# A nanobody against a mycobacterial polyketide cyclase, swap by swap

The surface this nanobody covers on its target, a polyketide cyclase from Mycobacterium, is made mostly of helices from near the two ends of the chain, with short loops alongside. It mixes nonpolar side chains with charged ones. All the structures and effects on binding described here are computed, and none is measured.

Target sequence: MILTADRQIAASPAAVWELLVDLDAWPKWGPTIRGARLDEPHTELGLHATGMVQTSLLVSAPFEVTEFDPGRSWAWKVAGVPATRHRVDPVGDGARVSMSVPWWAAPYLTVCSIAVRRIDAMLTGA

Starting nanobody: QVQLQESGGGLVQAGGSLRLSCAASGSILSTNPVGWYRQAPGKQREFVAISNRDFSLYAGSVKGRFTISRDNAKNTVYLQMNSLEPEDTAVYYCNVVRGRREYWGQGTQVTVSA

Co-folded model of the target and the binder:
């Protein structure tokens, strides 16, 4: 069972996508993220890319990208555990951003709800 | 009622630079997110850059070469384009979002010759 938080945004799907894949942007919309970096030789997010994410609660954790559909979606494992799936769909001239978690991570859905609202504010000023 | 006007496009050789301007009446550009988009013939419109008060965001293909900036006194947003490549050839549009409404300019042509 997968739980999803989503939001419709009056901005292009490409702008939403860039926020989702730019590691420097993650702390701006991800309330539990303090920073992130990719392991060499990776220079951008992509399938099987690995790196470290710094959480607001604790120390850094390793991650691996397990799904990557450019411009549409990506998902990852953090510390070996399946984590969020991030998705963008075109809706008219705008977009719908979605963040999904496994059912056993249900409390994290509130974090995802905050994240999609922050993405909207960053792109539309809402 | 909001009118946006792009300018600064033209023909330039590869490796050259151009600065695009997006001007509007009123203060809409100083108080709202402003974006630049481009569309090459036969292709979908592509995100280039967006600026809001707290950050600037760039498409990967232009990062490090393009810089967005604002002159709030003139209600104008600029896109400085350096190290231009033929692949940057397109009509460039500025865009502003206020509330749930999008406003677009008419576009300015940028052509980069080899």
């Amino acid at each position: 069972m997968i739980l999803t938080a989503d939001r419709q945004i009056a901005a292009s799907p490409a702008a939403v996508w860039e926020l989702l894949v730019d590691l420097d942007a993650w702390p701006k919309w991800g309330p539990t993220i303090r920073g992130a970096r990719l392991d060499e030789p990776h220079t951008e997010l992509g399938l099987h890319a690995t790196g470290m994410v710094q959480t607001s609660l604790l120390v850094s954790a390793p991650f691996e990208v397990t799904e990557f559909d450019p411009g549409r979606s990506w998902a990852w494992k953090v510390a070996g555990v399946p984590a969020t799936r991030h998705r963008v769909d075109p809706v008219g001239d705008g977009a719908r951003v979605s963040m999904s978690v496994p059912w056993w991570a249900a409390p994290y859905l509130t974090v995802c709800s905050i994240a999609v609202r922050r993405i909207d504010a960053m792109l539309t000023g809402a | 009622q909001v009118q946006l006007q792009e300018s600064g496009g033209g023909l330039v050789q590869a490796g050259g630079s151009l600065r695009l301007s997006c001007a509007a009446s009123g203060s809409i550009l100083s108080t709202n997110p402003v974006g630049w988009y481009r569309q090459a013939p036969g292709k979908q419109r592509e995100f280039v850059a967006i600026s809001n008060r707290d950050f600037s965001l760039y498409a990967g293909s232009v990062k490090g070469r393009f810089t967005i900036s604002r002159d709030n006194a003139k209600n104008t947003v600029y896109l400085q384009m350096n190290s231009l490549e033929p692949e940057d050839t397109a009509v460039y549009y500025c865009n502003v979002v206020r509330g749930r409404r999008e406003y677009w300019g008419q576009g300015t042509q940028v052509t980069v010759s080899a």

Residues are numbered sequentially along each chain, without an antibody numbering scheme.

The target's C-terminal helix meets all three of the binder's variable loops, or CDRs. Pro33 of CDR1 lies against target Leu123, Thr124 and the adjoining Gly125, while Val97 of CDR3 touches Thr124. In CDR2, Ile50 rests on target Leu123, and Asn52 hydrogen-bonds to the backbone of Met122.

Binder Phe55 spans target Met122 and Lys28, and binder Phe47 and Leu57 together cover the helix bearing Ala14, Ala15, Glu18 and Leu19. From the nanobody's framework, Tyr37 touches target Ser12, and Lys63 forms a salt bridge with target Asp22.

Each variant is built on and compared with the template, meaning the best design so far.

## 1. F55V/L57Y

With F55V/L57Y, predicted binding is greatly reduced. In the template's CDR2, Phe55 lies against target Lys28 and Met122, and Leu57 against Glu18 and Leu19. Valine may be too short to replace the ring, and tyrosine too bulky for the leucine's place. The variant has no reliable pose, however, so its own contacts are unknown.

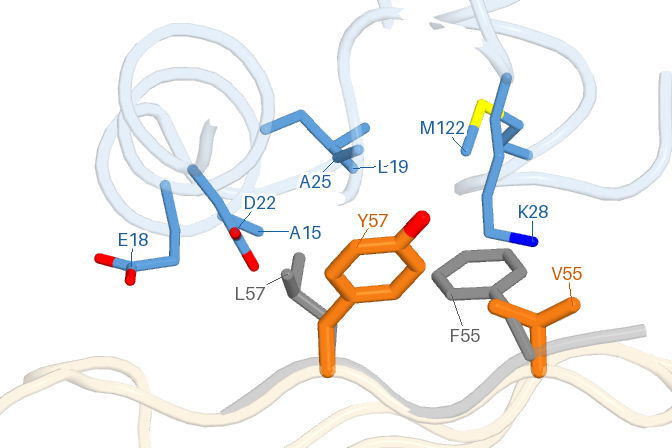
F55V/L57Y overlaid on the template's pose, with old side chains gray, new ones orange and target residues blue, including Glu18, Leu19, Lys28 and Met122. Throughout, dashed lines are the polar contacts of just the one model drawn; some don't hold up in repeat predictions, and the text doesn't count them.

## 2. F55I/A59Y

F55I/A59Y gives a poorer predicted binder, which cannot be placed on the target with confidence. Isoleucine keeps position 55 nonpolar but lacks the flat ring that meets target Lys28 and Met122. Also in CDR2, tyrosine adds bulk where Ala59 only grazes target Glu18. Either swap could be responsible.

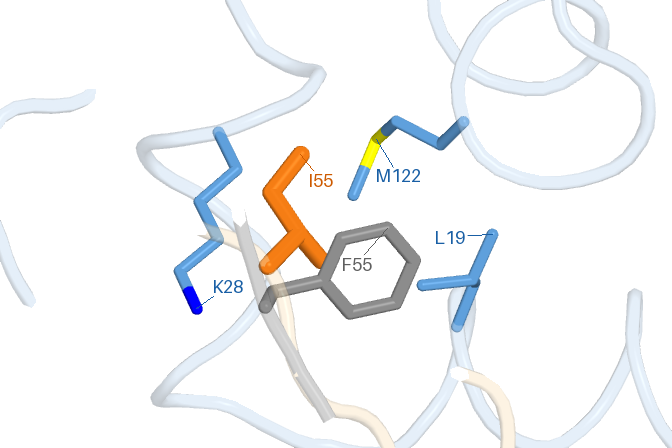
F55I beside target Leu19, Lys28 and Met122.

## 3. P33Q/N52I

The modelled interface deteriorates sharply with P33Q/N52I, and no dependable pose emerges. Binder Pro33 offers a compact, rigid ring to target Leu123, Thr124 and Gly125, whereas glutamine is flexible and polar. Isoleucine's side chain cannot make Asn52's hydrogen bond to the target's Met122 backbone. Both swaps plausibly disturb the fit around the same helix end.

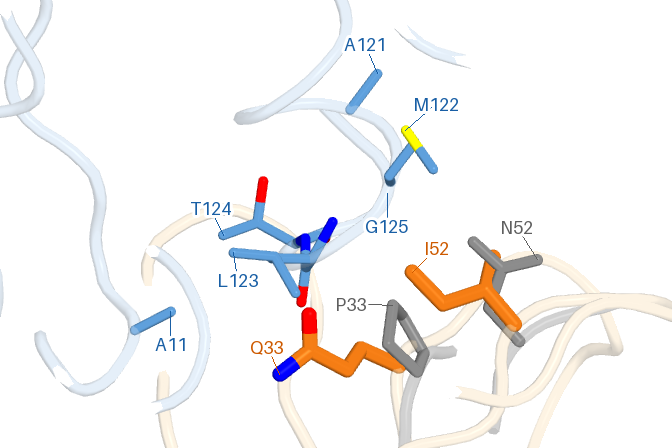
P33Q/N52I overlaid on the template's pose, near target Ala11 and Ala121 through Gly125.

## 4. F55I/Y58D

Predicted binding is reduced by F55I/Y58D. CDR2 again loses the ring that lies on target Lys28 and Met122. Its Tyr58 only brushes target Glu18, but an aspartate there could bring like charges together. With the variant's position uncertain, both explanations are tentative.

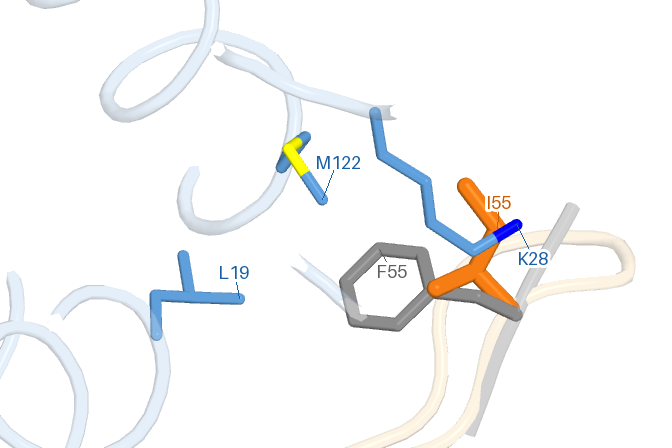
F55I superimposed on the template's pose, with target Leu19, Lys28 and Met122.

## 5. A59N/V97W

A59N/V97W is a much poorer predicted binder. Val97 in CDR3 already touches target Thr124, so the far larger tryptophan may not fit. Asparagine also puts a polar group where binder Ala59 skims target Glu18. There is no trustworthy pose to help separate these effects.

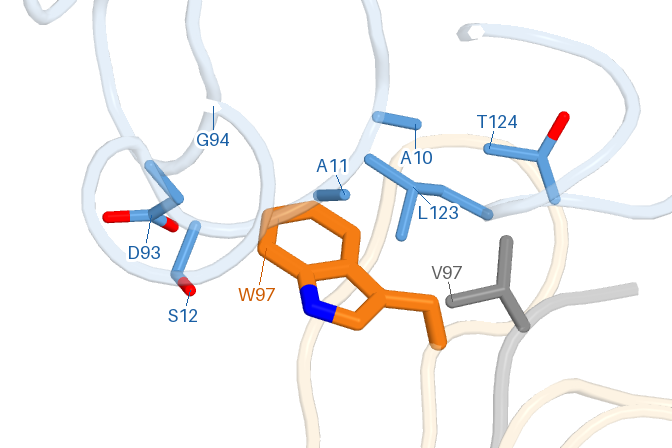
V97W among target residues including Ala10, Ala11, Leu123 and Thr124.

## 6. Y58K/R100M

With Y58K/R100M, the modelled interface deteriorates severely, and the binder has no well-defined placement. The template's contacts do not explain this: Tyr58 in CDR2 hardly reaches target Glu18, and Arg100 in CDR3 hardly reaches target Ala10. Residues with little contact are not necessarily free to change.

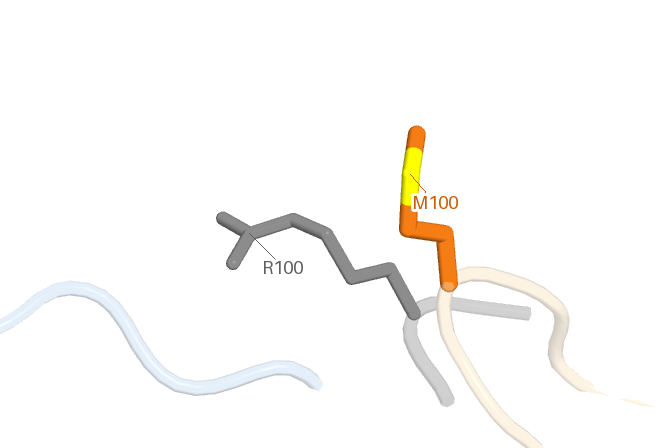
R100M overlaid on the template's pose, with no target residue near enough to draw.

## 7. F55P/R100Q

F55P/R100Q greatly reduces predicted binding and leaves the pose unresolved. Proline removes the aromatic contact with target Lys28 and Met122, and its constrained backbone could reshape CDR2. Glutamine removes the charge of binder Arg100, near target Ala10, which may add to the loss.

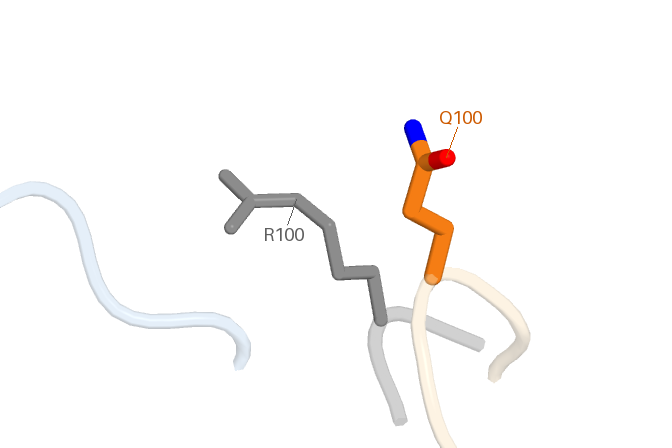
R100Q laid onto the template's pose, with no target residue within drawing range.

## 8. N52R/D54N

The CDR2 pair N52R/D54N makes a far poorer predicted binder, with no reliable pose. Arginine can donate hydrogen bonds, but it is probably too long to meet the target's Met122 backbone as Asn52 does. Binder Asp54 scarcely touches target Lys28, though neutralizing it might remove some attraction at a distance.

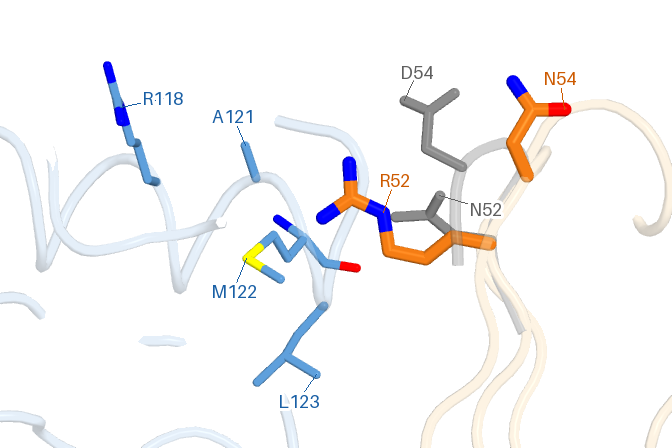
N52R/D54N overlaid on the template's pose, beside target Arg118, Ala121, Met122 and Leu123.

## 9. L57R/R100Y

For L57R/R100Y, predicted binding is sharply reduced. Binder Leu57 rests on target Glu18 and Leu19. Arginine might seem a good partner for the glutamate, but its charge may sit badly against the leucine. The variant cannot be positioned reliably, and replacing binder Arg100, near target Ala10, could matter too.

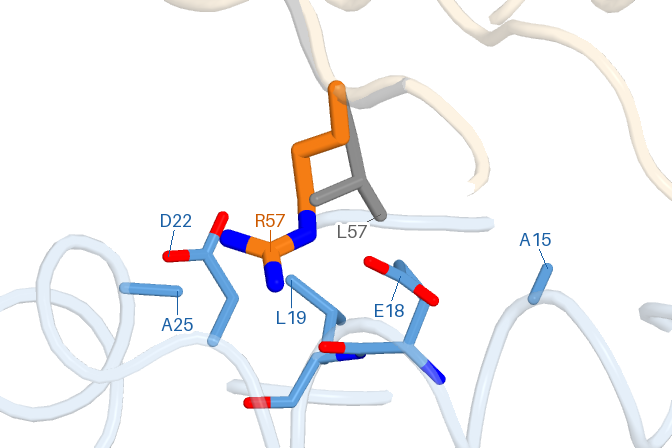
L57R superimposed on the template's pose, near target Ala15, Glu18, Leu19, Asp22 and Ala25.

## 10. N52W/Y58S

N52W/Y58S causes a large deterioration in the modelled interface. Tryptophan puts a bulky double ring where the small Asn52 bonds to the target's Met122 backbone, and serine removes a ring that lightly touches target Glu18. Crowding at binder position 52 is plausible, but the pose is too uncertain to show it.

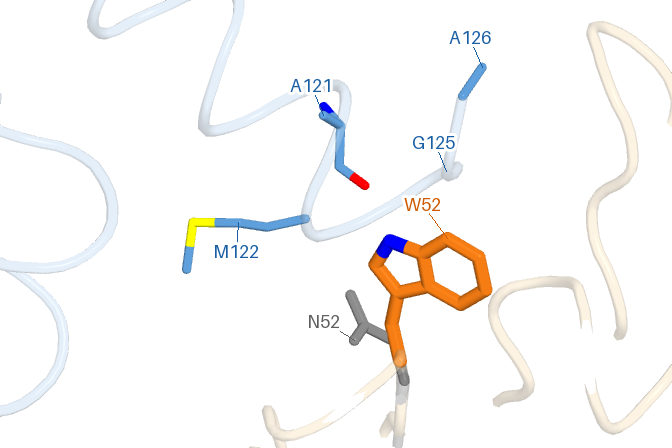
N52W beside target Ala121, Met122, Gly125 and Ala126.

## 11. L57K/R100M

L57K/R100M is a much poorer predicted binder, again without a settled pose. Like arginine, lysine brings a charge to the place where Leu57 covers target Glu18 and Leu19. This fits a preference for a nonpolar side chain, but both charged variants also replace binder Arg100, so the cause remains ambiguous.

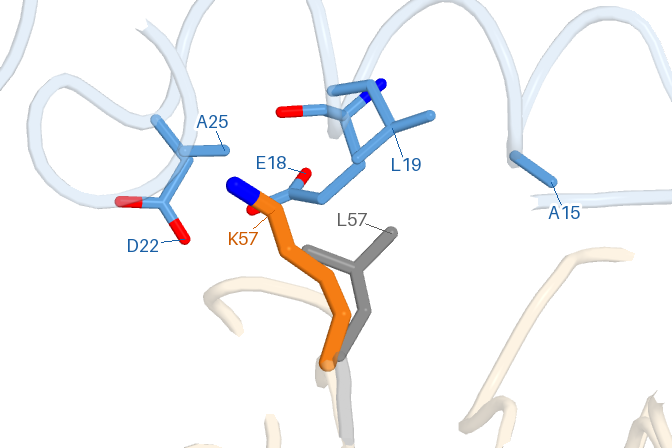
L57K overlaid on the template's pose, with target Ala15, Glu18, Leu19, Asp22 and Ala25.

## 12. Y58G/E102Q

With Y58G/E102Q, predicted binding is improved. In CDR3, Glu102 only grazes target Ala10 and Ala11, whereas Gln102 settles against both and hydrogen-bonds to the backbone of target Asp93. Glutamine has nearly the shape of glutamate, but it is neutral and can donate a hydrogen bond, which probably suits these loops better.

Gly58, like the tyrosine before it, hardly touches target Glu18. Elsewhere, binder Asn52 gains a hydrogen bond to the target backbone at Ala121, binder Arg100 does so at Gln8, and binder Phe55 reaches target Leu19. The contacts hint at Gln102, but neither swap is tested alone. Both enter the template.

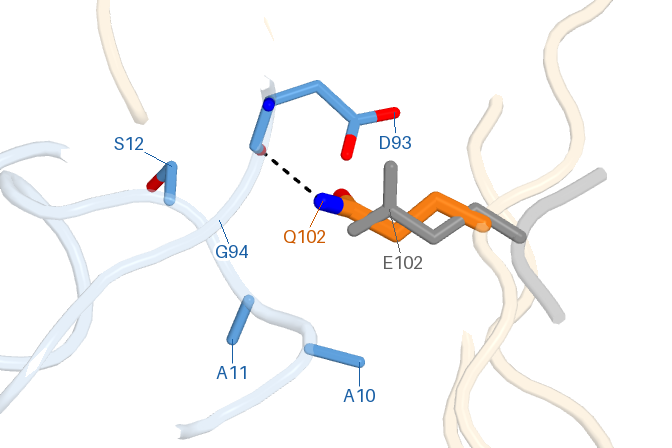
E102Q beside target Ala10, Ala11, Ser12, Asp93 and Gly94.

## 13. P33K/V97Q

The modelled interface deteriorates greatly with P33K/V97Q, and no convincing pose remains. Binder Pro33 and Val97 both lie against target Thr124, with the proline also covering Leu123 and Gly125. Long side chains with charged or polar tips are costly to shield from water and probably fit this patch poorly.

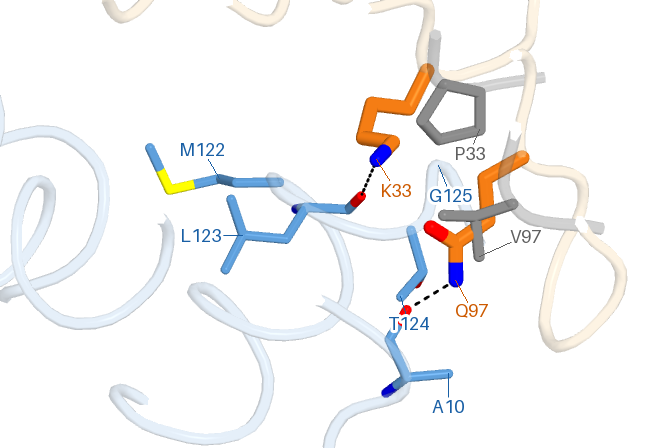
P33K/V97Q near target Ala10 and Met122 through Gly125.

## 14. L57N/R100N

L57N/R100N yields a poorer predicted binder. Asn57 keeps the contact with target Leu19 but loses Glu18. In this template, Arg100 hydrogen-bonds to the target's Gln8 backbone and forms a salt bridge with Asp120, although it lies near the like-charged Arg7. Asn100 merely brushes target Ala10.

Binder Ala59 now meets target Glu18, and binder Lys63 pairs with target Asp24, but these gains apparently fall short of the losses.

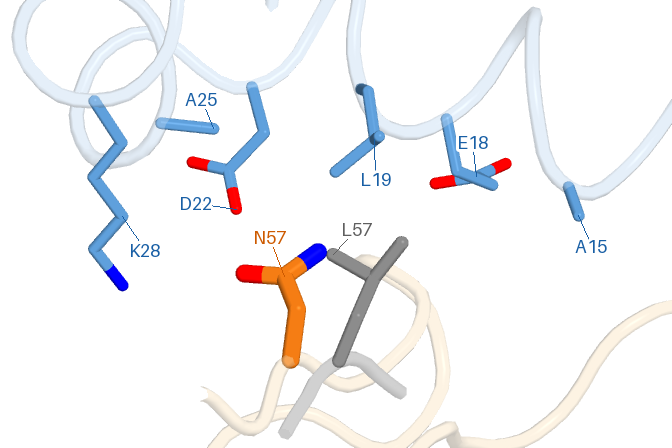
L57N among target residues including Glu18, Leu19, Asp22 and Lys28.

## 15. N52Y/V97I

Predicted binding is essentially unchanged by N52Y/V97I. Tyr52 gives up the hydrogen bonds to the target backbone at Ala121 and Met122 and leans on Gly125 instead. Ile97, one carbon larger than valine, keeps target Thr124 and also reaches Ala11. A loss at one position may offset a gain at the other. The template stays as it is.

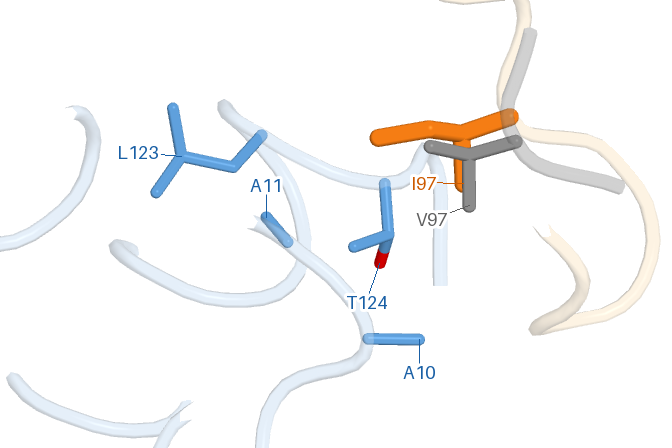
V97I with target Ala10, Ala11, Leu123 and Thr124.

## 16. G58Y/V97I

The modelled interface improves with G58Y/V97I. Ile97 again spans target Ala11 and Thr124, this time with binder Asn52 intact, while the restored Tyr58 only skims target Glu18. Binder Lys63 gains a salt bridge to target Asp24, binder Arg100 is no longer close to target Arg7, and binder Gln102 eases off target Ala10.

Isoleucine plausibly fills a small gap, though replacing a flexible glycine may also steady CDR2. Both swaps are carried forward.

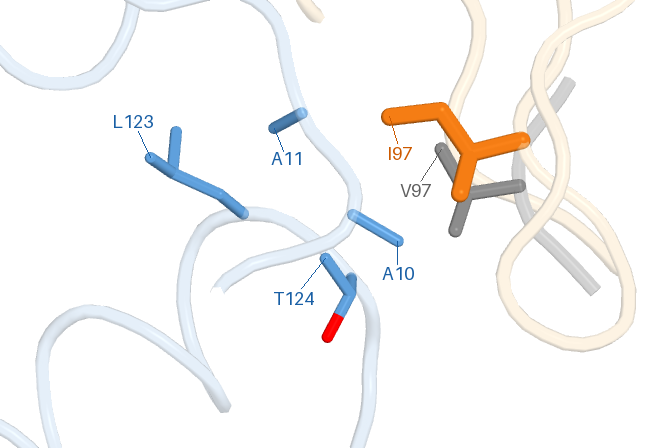
V97I shown against target Ala10, Ala11, Leu123 and Thr124.

## 17. S56I/A59L

S56I/A59L is a better predicted binder, and it becomes the template. The contacts do not explain why. Before and after these CDR2 swaps, position 56 has no consistent contact with the target, and position 59 only grazes target Glu18. The larger nonpolar side chains might support the loop's own shape, but that is conjecture.

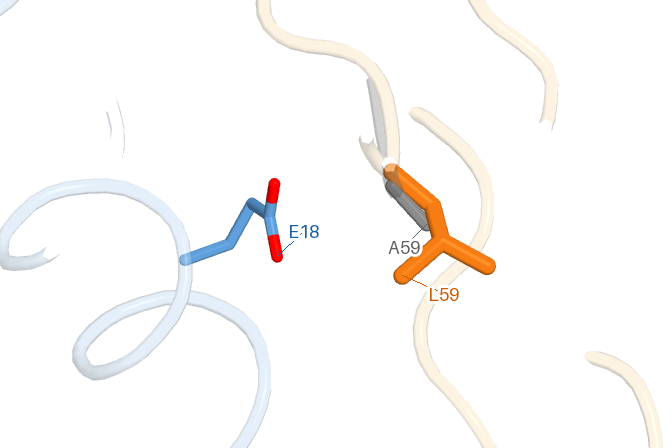
A59L beside target Glu18.

## 18. L59M/R100M

With L59M/R100M, predicted binding is greatly reduced. Binder position 59 stays in marginal contact with target Glu18. Arg100 lightly touches target Gln8 and Ala10 in this template, and Met100 brushes only Ala10. Such small changes do not account for the outcome, although losing Arg100 is a recurring feature of poorer variants.

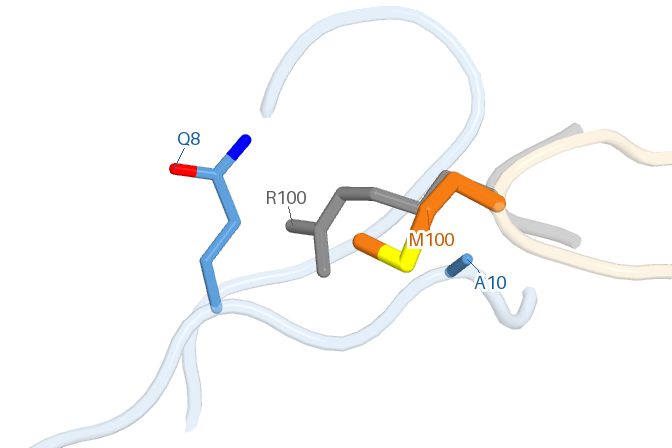
R100M near target Gln8 and Ala10.

## 19. N52S/I97Y

The modelled interface deteriorates sharply with N52S/I97Y. The shorter Ser52 loses the hydrogen bonds to the target backbone at Ala121 and Met122. Tyr97 keeps target Thr124 but trades Ala11 for Ala10, where it also bonds to the backbone.

Binder Pro33, Asp54 and Leu57 gain contacts with target Gly125, Lys28 and Ala15, respectively. Meanwhile, binder Tyr37 and Ile50 lose their packing against target Ser12 and Leu123, and Lys63 loses its salt bridge to target Asp24. The pattern suggests that the nanobody shifts, gaining new contacts at the expense of more useful ones.

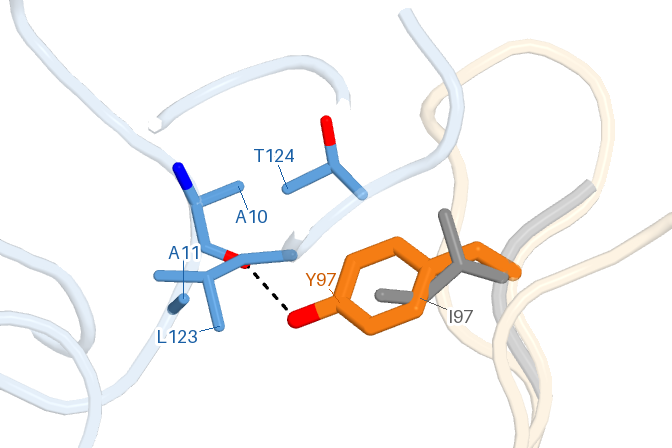
I97Y with the template laid onto the variant's pose, beside target Ala10, Ala11, Leu123 and Thr124.

## The final design

The best design overall is variant 17: QVQLQESGGGLVQAGGSLRLSCAASGSILSTNPVGWYRQAPGKQREFVAISNRDFILYLGSVKGRFTISRDNAKNTVYLQMNSLEPEDTAVYYCNVIRGRRQYWGQGTQVTVSA

It differs from the start by S56I/A59L/V97I/E102Q, since position 58 has returned to tyrosine. Its predicted binding is greatly improved over the starting nanobody's, and its interface is modelled with confidence.

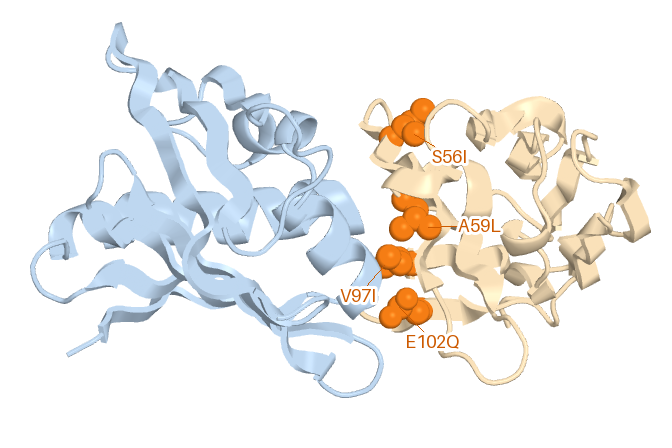
The whole final complex, with the target pale blue, the binder pale orange and the side chains that differ from the start as orange spheres.

## What this target wants from a binder

Because the swaps come in pairs, preferences at single positions are inferences. Around the target's C-terminal helix, the predictions favor compact nonpolar side chains: binder Pro33 on Leu123 and Thr124, binder Ile50 on Leu123, and binder Ile97 between Thr124 and Ala11. They also favor neutral amides facing the target's backbone, with binder Asn52 at Ala121 and Met122, and binder Gln102 at Asp93. In the final model, Gln102 also rests on target Ala10 and Ala11 and hydrogen-bonds to Ser12.

Across target Glu18, Leu19, Lys28 and Met122, the favored cover is the binder's aromatic Phe55 and aliphatic Leu57. The framework contributes too, though no swap tests it. Tyr37 hydrogen-bonds to target Ser12, Phe47 covers target Ala14, Ala15 and Glu18, the Gly60 backbone bonds to target Glu18, and Lys63 pairs with target Asp22 and Asp24. The predictions also favor keeping binder Ile56, Leu59 and Arg100, for reasons the contacts leave unclear.

The swaps to avoid, on these predictions, are those that put long polar side chains at binder position 33, remove the aromatic ring at 55, add charge or polarity at 57, or bring large rings or glutamine to 97. At 52, only tyrosine, paired with V97I, replaces asparagine without reducing predicted binding. Overall, the models favor preserving the existing nonpolar contacts and making small adjustments of size and charge beside them.